# Tuning a nanobody against an ArsR/SmtB family transcription factor

The target is an ArsR/SmtB family transcription factor from Aquimonas.

Target sequence, possibly one domain of the protein: MQSDLALRRLAALAQPTRLALFRRLLRRGSEGVSASWLMAEFGIGGTALSFHLKALLRAGLIDGVSSPDGPRYRAQPRALGELLEAIAAECCIEAERGCDLDRRSNPPTTATLAVPLRTQEPLHAPA

Starting nanobody, numbered sequentially along the chain: DVQLVESGGGLVQAGGSLGLSCAASGTIFSDGIVGWYRQAPGKQREMVATSLDEETLNYADSAKGRFTISRDNAKNTVYLQMNSLKPEDTAVYYCNYWDLDYDPGGDNYWGQGTQVTVSS

Co-folded model of the target and the binder:
């Protein structure tokens, strides 16, 4: 993965709302969710949501899929896996000698990120 | 008023190639996601390929390596080049445009579709 793309993905996730959006989309899977569902879940307006989704889309972290019922947004888990591999390769200058981040060298490819996918990010929308 | 017009469909033998195009009026593709979707008889419409810009492309697994989406922003046109066609690719192919600068739940537009038939 190019350094430019890795930086763009990190920048897209380095914002509380976008990180929360991305984690929620990961949990919702390949069917994705509607914009109206996201607006309700996060208590944000359409303009703010569109701004955040555009940043995630341009980073390749999510995609949009259209249907006759309207557009749905979904995470790209492969893009997350690629980013994590790129970070680990650049951060572990001691990889041959037991880098602490080297724990992921054994299952680097199709492994599911268990922590984010097992932890539900509850909607805390005080009514 | 936004209109999307597909063309290039037809009958082709298995292993053959076909190019689809979609021209838009009333909007500008460069500000949104354009894509190709298909619907085979008795099946739900499915994504084939989408383009956010010239570098951000997504393909369904069934299309990877065989189909190429491209766009010509100057002509406000999106293309789908289909190679190594199989009978399973037989479907009505639809162009879709989705404006990212609009209400994220509101504006997406569909063409009327073009039939692609792949004979064995």
């Amino acid at each position: 993965m190019q350094s430019d793309l890795a930086l763009r993905r990190l920048a897209a996730l380095a914002q509380p709302t976008r990180l929360a959006l991305f984690r929620r989309l990961l949990r919702r899977g390949s069917e994705g969710v509607s914009a109206s569902w996201l607006m309700a879940e996060f208590g944000i307006g359409g303009t703010a949501l569109s701004f955040h989704l555009k940043a995630l889309l341009r980073a390749g972290l999510i995609d949009g899929v259209s249907s006759p019922d309207g557009p749905r947004y979904r995470a790209q888990p492969r893009a997350l896996g690629e980013l994590l591999e790129a970070i680990a390769a650049e951060c572990c200058i001691e990889a041959e000698r037991g880098c602490d981040l080297d724990r992921r060298s054994n299952p680097p490819t199709t492994a599911t990120l268990a922590v984010p996918l097992r932890t539900q990010e509850p909607l805390h929308a005080p009514a | 008023d936004v209109q999307l017009v597909e063309s290039g469909g037809g009958l082709v033998q298995a292993g053959g190639s076909l190019g689809l195009s979609c021209a838009a009026s009333g909007t500008i593709f460069s500000d949104g996601i354009v894509g190709w979707y298909r619907q085979a008889p008795g099946k739900q419409r499915e994504m084939v390929a989408t383009s956010l810009d010239e570098e951000t492309l997504n393909y369904a697994d069934s299309a990877k390596g065989r189909f190429t989406i491209s766009r010509d922003n100057a002509k406000n046109t999106v293309y789908l080049q289909m190679n190594s066609l199989k009978p399973e690719d037989t479907a009505v192919y639809y162009c879709n445009y989705w404006d990212l600068d609009y209400d994220p739940g509101g504006d997406n537009y569909w063409g009327q579709g073009t039939q692609v038939t792949v004979s064995s």

All structures and effects on binding here are computed predictions, not measurements.

## Trial 1

The binder's Trp98, in CDR3, rests against the target's Gly64, Val65, Pro71 and Tyr73. What follows from mutating Trp98 to Asp?

Prediction: The modelled interaction gets much weaker, and no reliable pose emerges. A short, charged side chain probably suits this uncharged patch poorly.

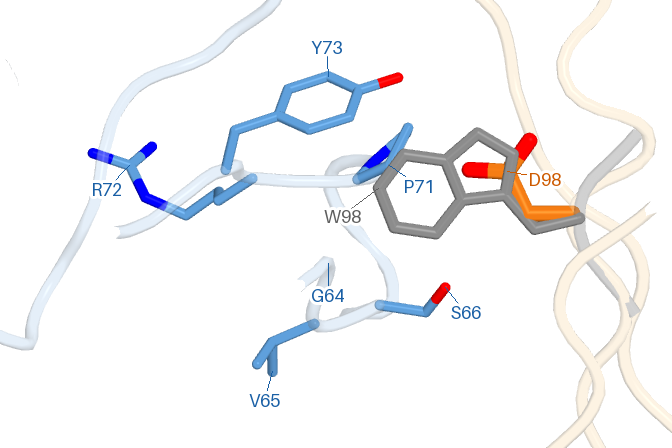
Trp98 to Asp on the baseline pose near target residues Gly64, Val65, Pro71 and Tyr73, with the old side chain gray, the new one orange and the target's residues blue. The close-ups each come from a single predicted structure, whose polar contacts are dashed; the description keeps to bonds found in a majority of the models.

## Trial 2

In CDR3, Asn96 hydrogen-bonds to the target's Ser66, while Gly105 and Asn108 graze the target around Pro71. What if we combine Asn96 to Leu, Gly105 to Leu and Asn108 to Thr?

Prediction: Binding is predicted to be far worse, with no dependable pose. Leucine's side chain cannot hydrogen-bond to Ser66, though any of the mutations could be responsible.

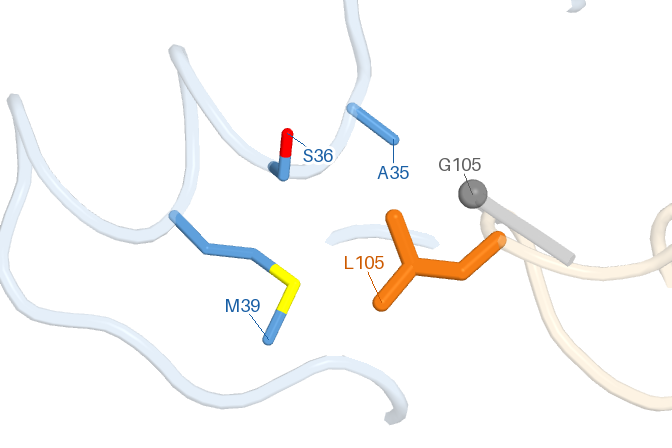
Gly105 to Leu, with the target's Ala35, Ser36 and Met39.

## Trial 3

Can Asn96 to His, alone, preserve the link to the target's Ser66?

Prediction: The mutation is predicted to be very harmful, leaving the pose uncertain. Histidine can form hydrogen bonds, so its size or geometry may be the problem.

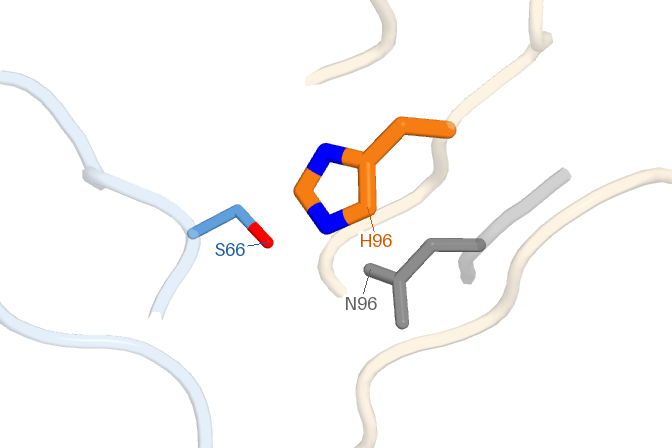
Asn96 to His, with the target's Ser66.

## Trial 4

Tyr102, in CDR3, only brushes the target's Ser50. What does Tyr102 to Asp do?

Prediction: The modelled interaction gets stronger, and Asp102 joins the baseline. It lies loosely against the target's Gly46, Thr47, Ser50 and Lys54. A short acid may suit this polar helix with its positive lysine, although such light contacts explain little.

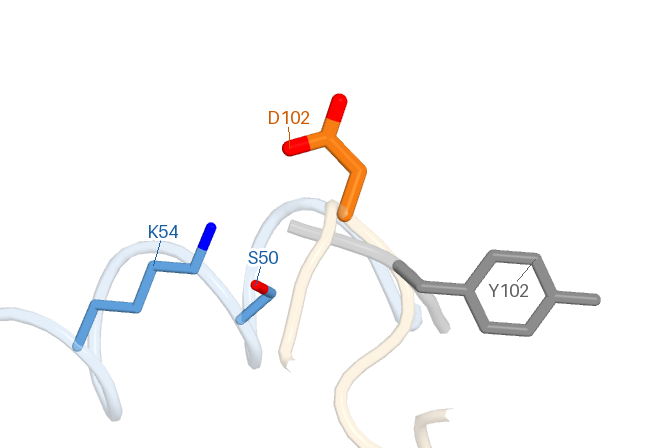
Tyr102 to Asp, with the target's Ser50 and Lys54.

## Trial 5

Trp98 now lies against the target's Gly64, Pro71, Arg72 and Tyr73. How does Trp98 to Asp fare on this baseline?

Prediction: It is predicted to impair binding. The binder takes a different pose, in which Asp98 packs only against Pro71. Aspartate again seems a poor match for this surface.

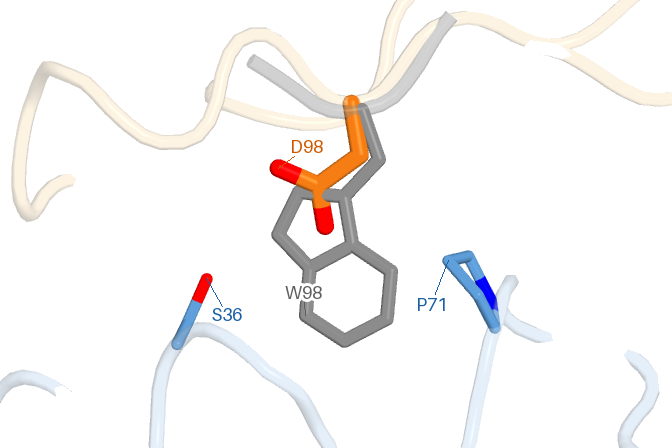
Trp98 to Asp, with the old binder overlaid on the new pose, near the target's Ser36 and Pro71.

## Trial 6

Asn58, in CDR2, sits against the target's Asp63. What should we expect from Asn58 to Glu?

Prediction: The variant is predicted to bind worse. In an altered pose, Glu58 meets the target's Leu57 and hydrogen-bonds to the Gly64 backbone. Repulsion from Asp63 may drive the move.

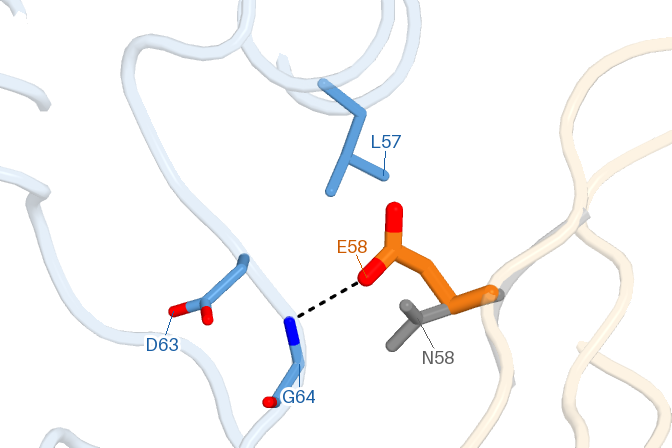
Asn58 to Glu, with the old binder overlaid on the new pose, near the target's Leu57, Asp63 and Gly64.

## Trial 7

In CDR3, Asn96 bonds to the target's Ser66, and the Asp101 backbone bonds to Ser50 and Lys54. Pro104 covers the target's Ala35, Gly46, Leu49 and Ser50, with a backbone hydrogen bond to Tyr73. What comes of Asn96 to Asp, Asp101 to Pro and Pro104 to Ser together?

Prediction: The set is predicted to improve binding, and all three enter the baseline. Asp96 retains the Ser66 bond. Ser104 makes no lasting contact, but Pro101 takes over the patch Pro104 covered, adds the target's Leu53 and keeps the backbone bond to Ser50.

Nearby, Trp98 trades packing against the target's Tyr73 for a hydrogen bond, and Leu100 settles against Lys54 and Tyr73. The loop may fit better this way, but no single mutation can be credited.

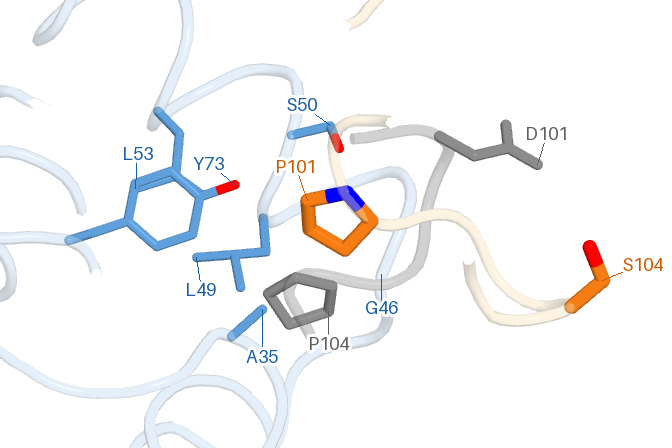
Asp101 to Pro and Pro104 to Ser, with the old binder overlaid on the new pose, near the target's Ala35, Gly46, Leu49, Ser50, Leu53 and Tyr73.

## Trial 8

Trp98 meets the target's strands, Pro101 covers the patch around Leu49, and Asp102 skims Gly46, Thr47 and Ser50. What about Trp98 to Glu, Pro101 to Asp and Asp102 to Tyr?

Prediction: Modelled binding becomes far weaker, with no credible pose. Acids replace two packing residues and the earlier gain at 102 is reversed, so several causes are plausible.

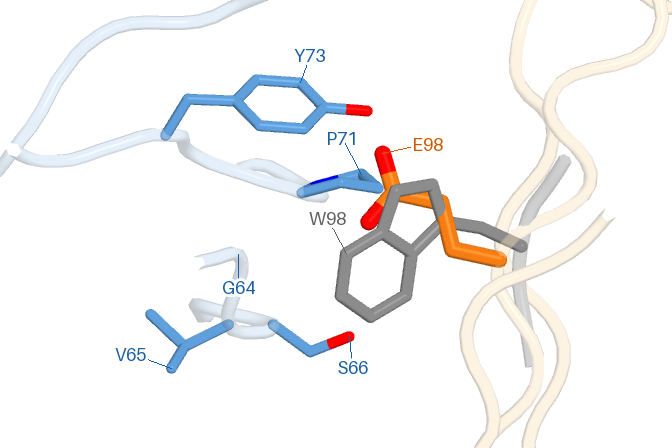
Trp98 to Glu on the baseline pose, near the target's Gly64, Val65, Pro71 and Tyr73.

## Trial 9

Asp102 lightly touches the target's Gly46, Thr47 and Ser50. Does Asp102 to Glu, one carbon longer, matter?

Prediction: It is predicted to be harmful. Glu102 brushes only Gly46 and Thr47. Since the charge is unchanged, length probably counts here.

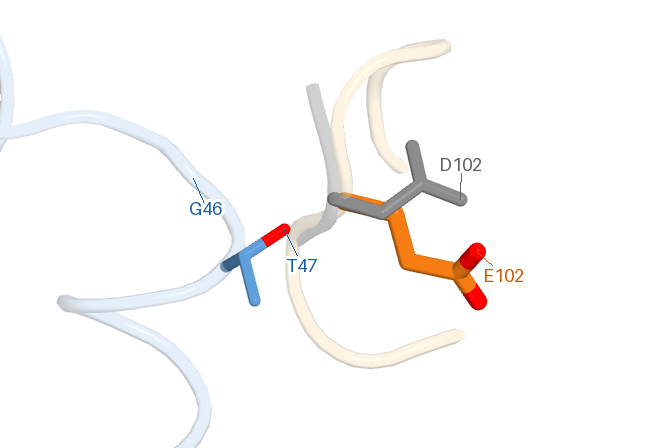
Asp102 to Glu, with the target's Gly46 and Thr47.

## Trial 10

Asp96 hydrogen-bonds to the target's Ser66. What happens with Asp96 to Tyr?

Prediction: The variant is predicted to bind much worse. Tyr96 loses the bond and just grazes the target's Pro71, while the framework's Met47 and Trp110 lose their packing against Val65 and Ser66. As with histidine, a ring seems too bulky here.

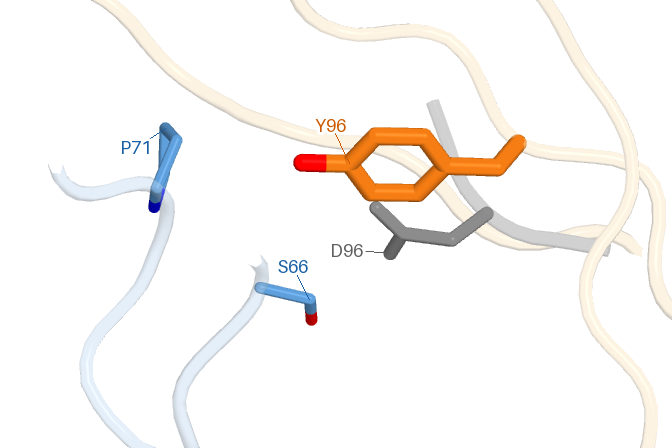
Asp96 to Tyr, with the target's Ser66 and Pro71.

## Trial 11

Leu52, in CDR2, leans on the target's Leu57. How does the larger side chain of Leu52 to Phe fare?

Prediction: The modelled interaction gets weaker. Phe52 reaches the target's Lys54, Leu57 and Arg58, but the binder's Asp31 loses its salt bridge to Lys54. That loss may outweigh the added packing.

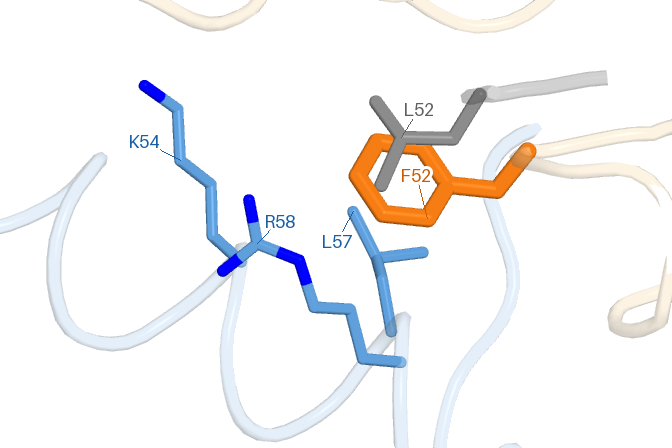
Leu52 to Phe, with the target's Lys54, Leu57 and Arg58.

## Trial 12

In CDR2, Thr50 and Asn58 skim the target's Gly64 and Asp63, while CDR3's Leu100 rests on Lys54 and Tyr73. Where do Thr50 to Ser, Asn58 to Leu and Leu100 to Tyr lead?

Prediction: Together they are predicted to impair binding severely, and no trustworthy pose results. Tyr100 might crowd its site, but the mutations cannot be separated.

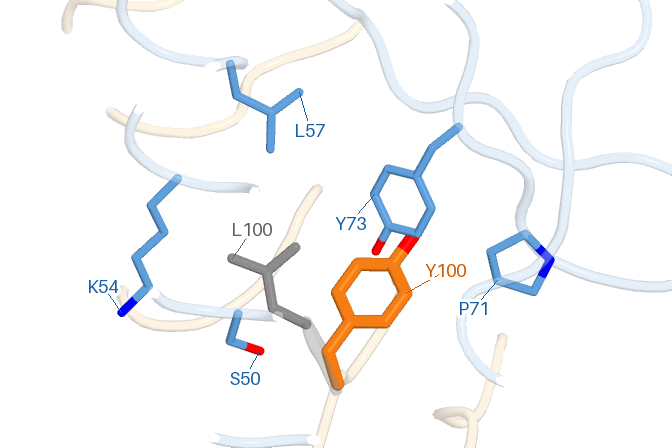
Leu100 to Tyr on the baseline pose, near the target's Ser50, Lys54, Leu57 and Tyr73.

## Trial 13

Asp102 still skirts the target's Gly46, Thr47 and Ser50. What does the nonpolar swap Asp102 to Leu bring?

Prediction: Binding is predicted to be worse. Leu102 makes only faint contact with Gly46 and Ser50, and the binder's Pro101 stops packing against Gly46. The site seems to prefer a side chain that is both short and polar.

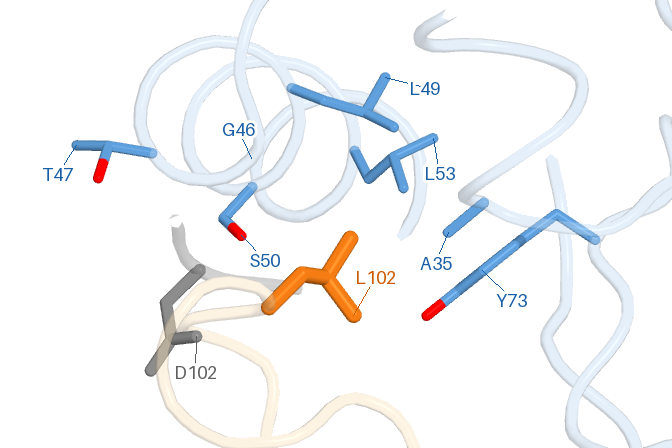
Asp102 to Leu, with target residues including Gly46, Thr47 and Ser50.

## Trial 14

CDR1's Ile33 contacts the target's Leu57, Asn58 brushes Asp63, and Leu100 lies on Lys54 and Tyr73. What is the effect of Ile33 to Leu, Asn58 to Gln and Leu100 to Ile?

Prediction: These conservative mutations are predicted to be very harmful. Leu33 adds the target's Gly64, Gln58 packs against Asp63, and Ile100 exchanges Tyr73 for Ser50. The contacts do not explain so large a drop.

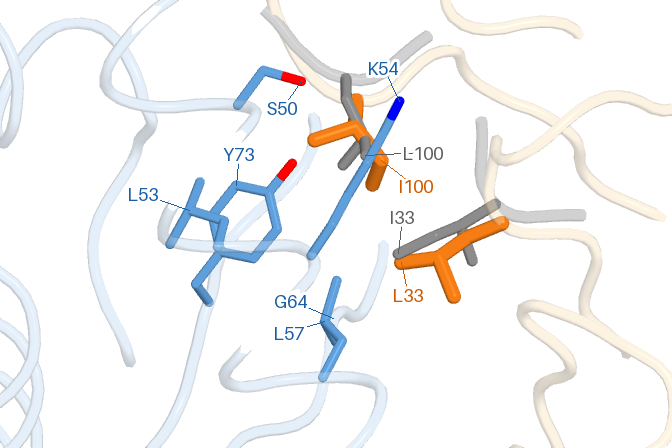
Leu100 to Ile and Ile33 to Leu, with the target's Ser50, Lys54, Leu57, Gly64 and Tyr73.

## Trial 15

Trp98 covers the target's Gly64, Val65 and Pro71 and hydrogen-bonds to Tyr73. How does Trp98 to Gln compare?

Prediction: It is predicted to be harmless but no real gain, so Trp98 stays. Gln98 still packs against Val65 and Pro71, and hydrogen-bonds to the Gly64 backbone. Apparently a neutral side chain with enough reach can stand in for the ring.

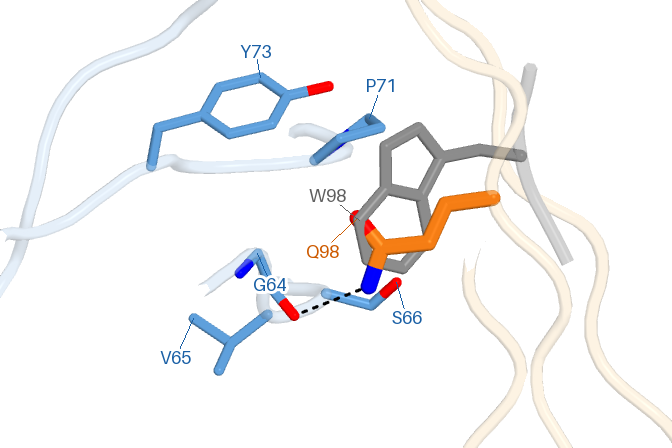
Trp98 to Gln, with the target's Gly64, Val65, Pro71 and Tyr73.

## Trial 16

Ile33 touches the target's Leu57, Asn58 grazes Asp63, and Pro101 covers the patch around Leu49. What results from Ile33 to Phe, Asn58 to Val and Pro101 to Val?

Prediction: Modelled binding is about the same, and the baseline stands. The pose changes: Phe33 meets the target's Ser50 and Leu53, Val58 meets Leu57 and Gly64, and Val101 only skims Thr47. The new packing may compensate for the lost proline contacts.

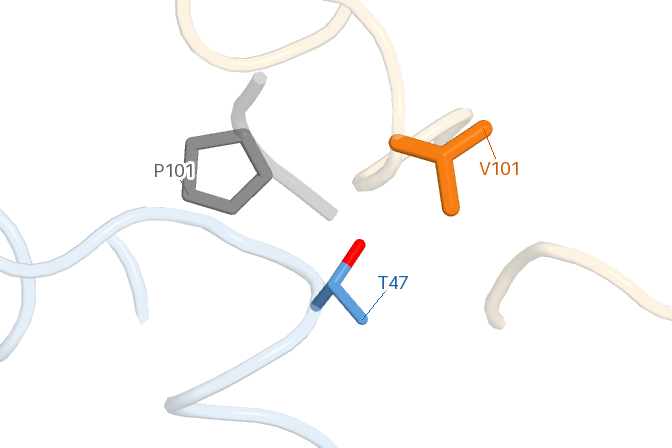
Pro101 to Val, with the old binder overlaid on the new pose, near the target's Thr47.

## What this target wants

The best design comes from trial 7 and carries Asn96 to Asp, Asp101 to Pro, Tyr102 to Asp and Pro104 to Ser. It is predicted to bind far better than the start, with moderate confidence in its interface.

Final sequence: DVQLVESGGGLVQAGGSLGLSCAASGTIFSDGIVGWYRQAPGKQREMVATSLDEETLNYADSAKGRFTISRDNAKNTVYLQMNSLKPEDTAVYYCDYWDLPDDSGGDNYWGQGTQVTVSS

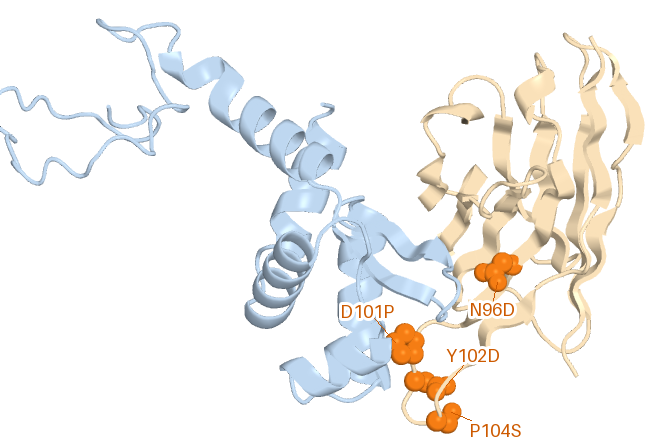
The final complex, with the target pale blue, the binder pale orange and the mutated side chains as orange spheres.

Against the target's strands, the predictions favor a small hydrogen-bonding residue at binder position 96, Asp or Asn, facing Ser66. At 98 they favor Trp or Gln over Val65 and Pro71. The framework's Tyr37, Met47 and Trp110 support this side.

Against the helices, they favor the loop with Leu100 on the target's Lys54, Pro101 on the Leu49 patch and a short Asp at 102. The binder's Asp103 hydrogen-bonds to Gly46 and Thr47. Its Ile33 and Leu52 cover the target's Leu57, while Asp31 and Asp53 form salt bridges with Lys54 and Arg58, though those bridges are never tested in isolation.

The predictions argue against rings at 96, acids at 98, Glu at 58, Phe at 52 and side chains larger than Asp at 102.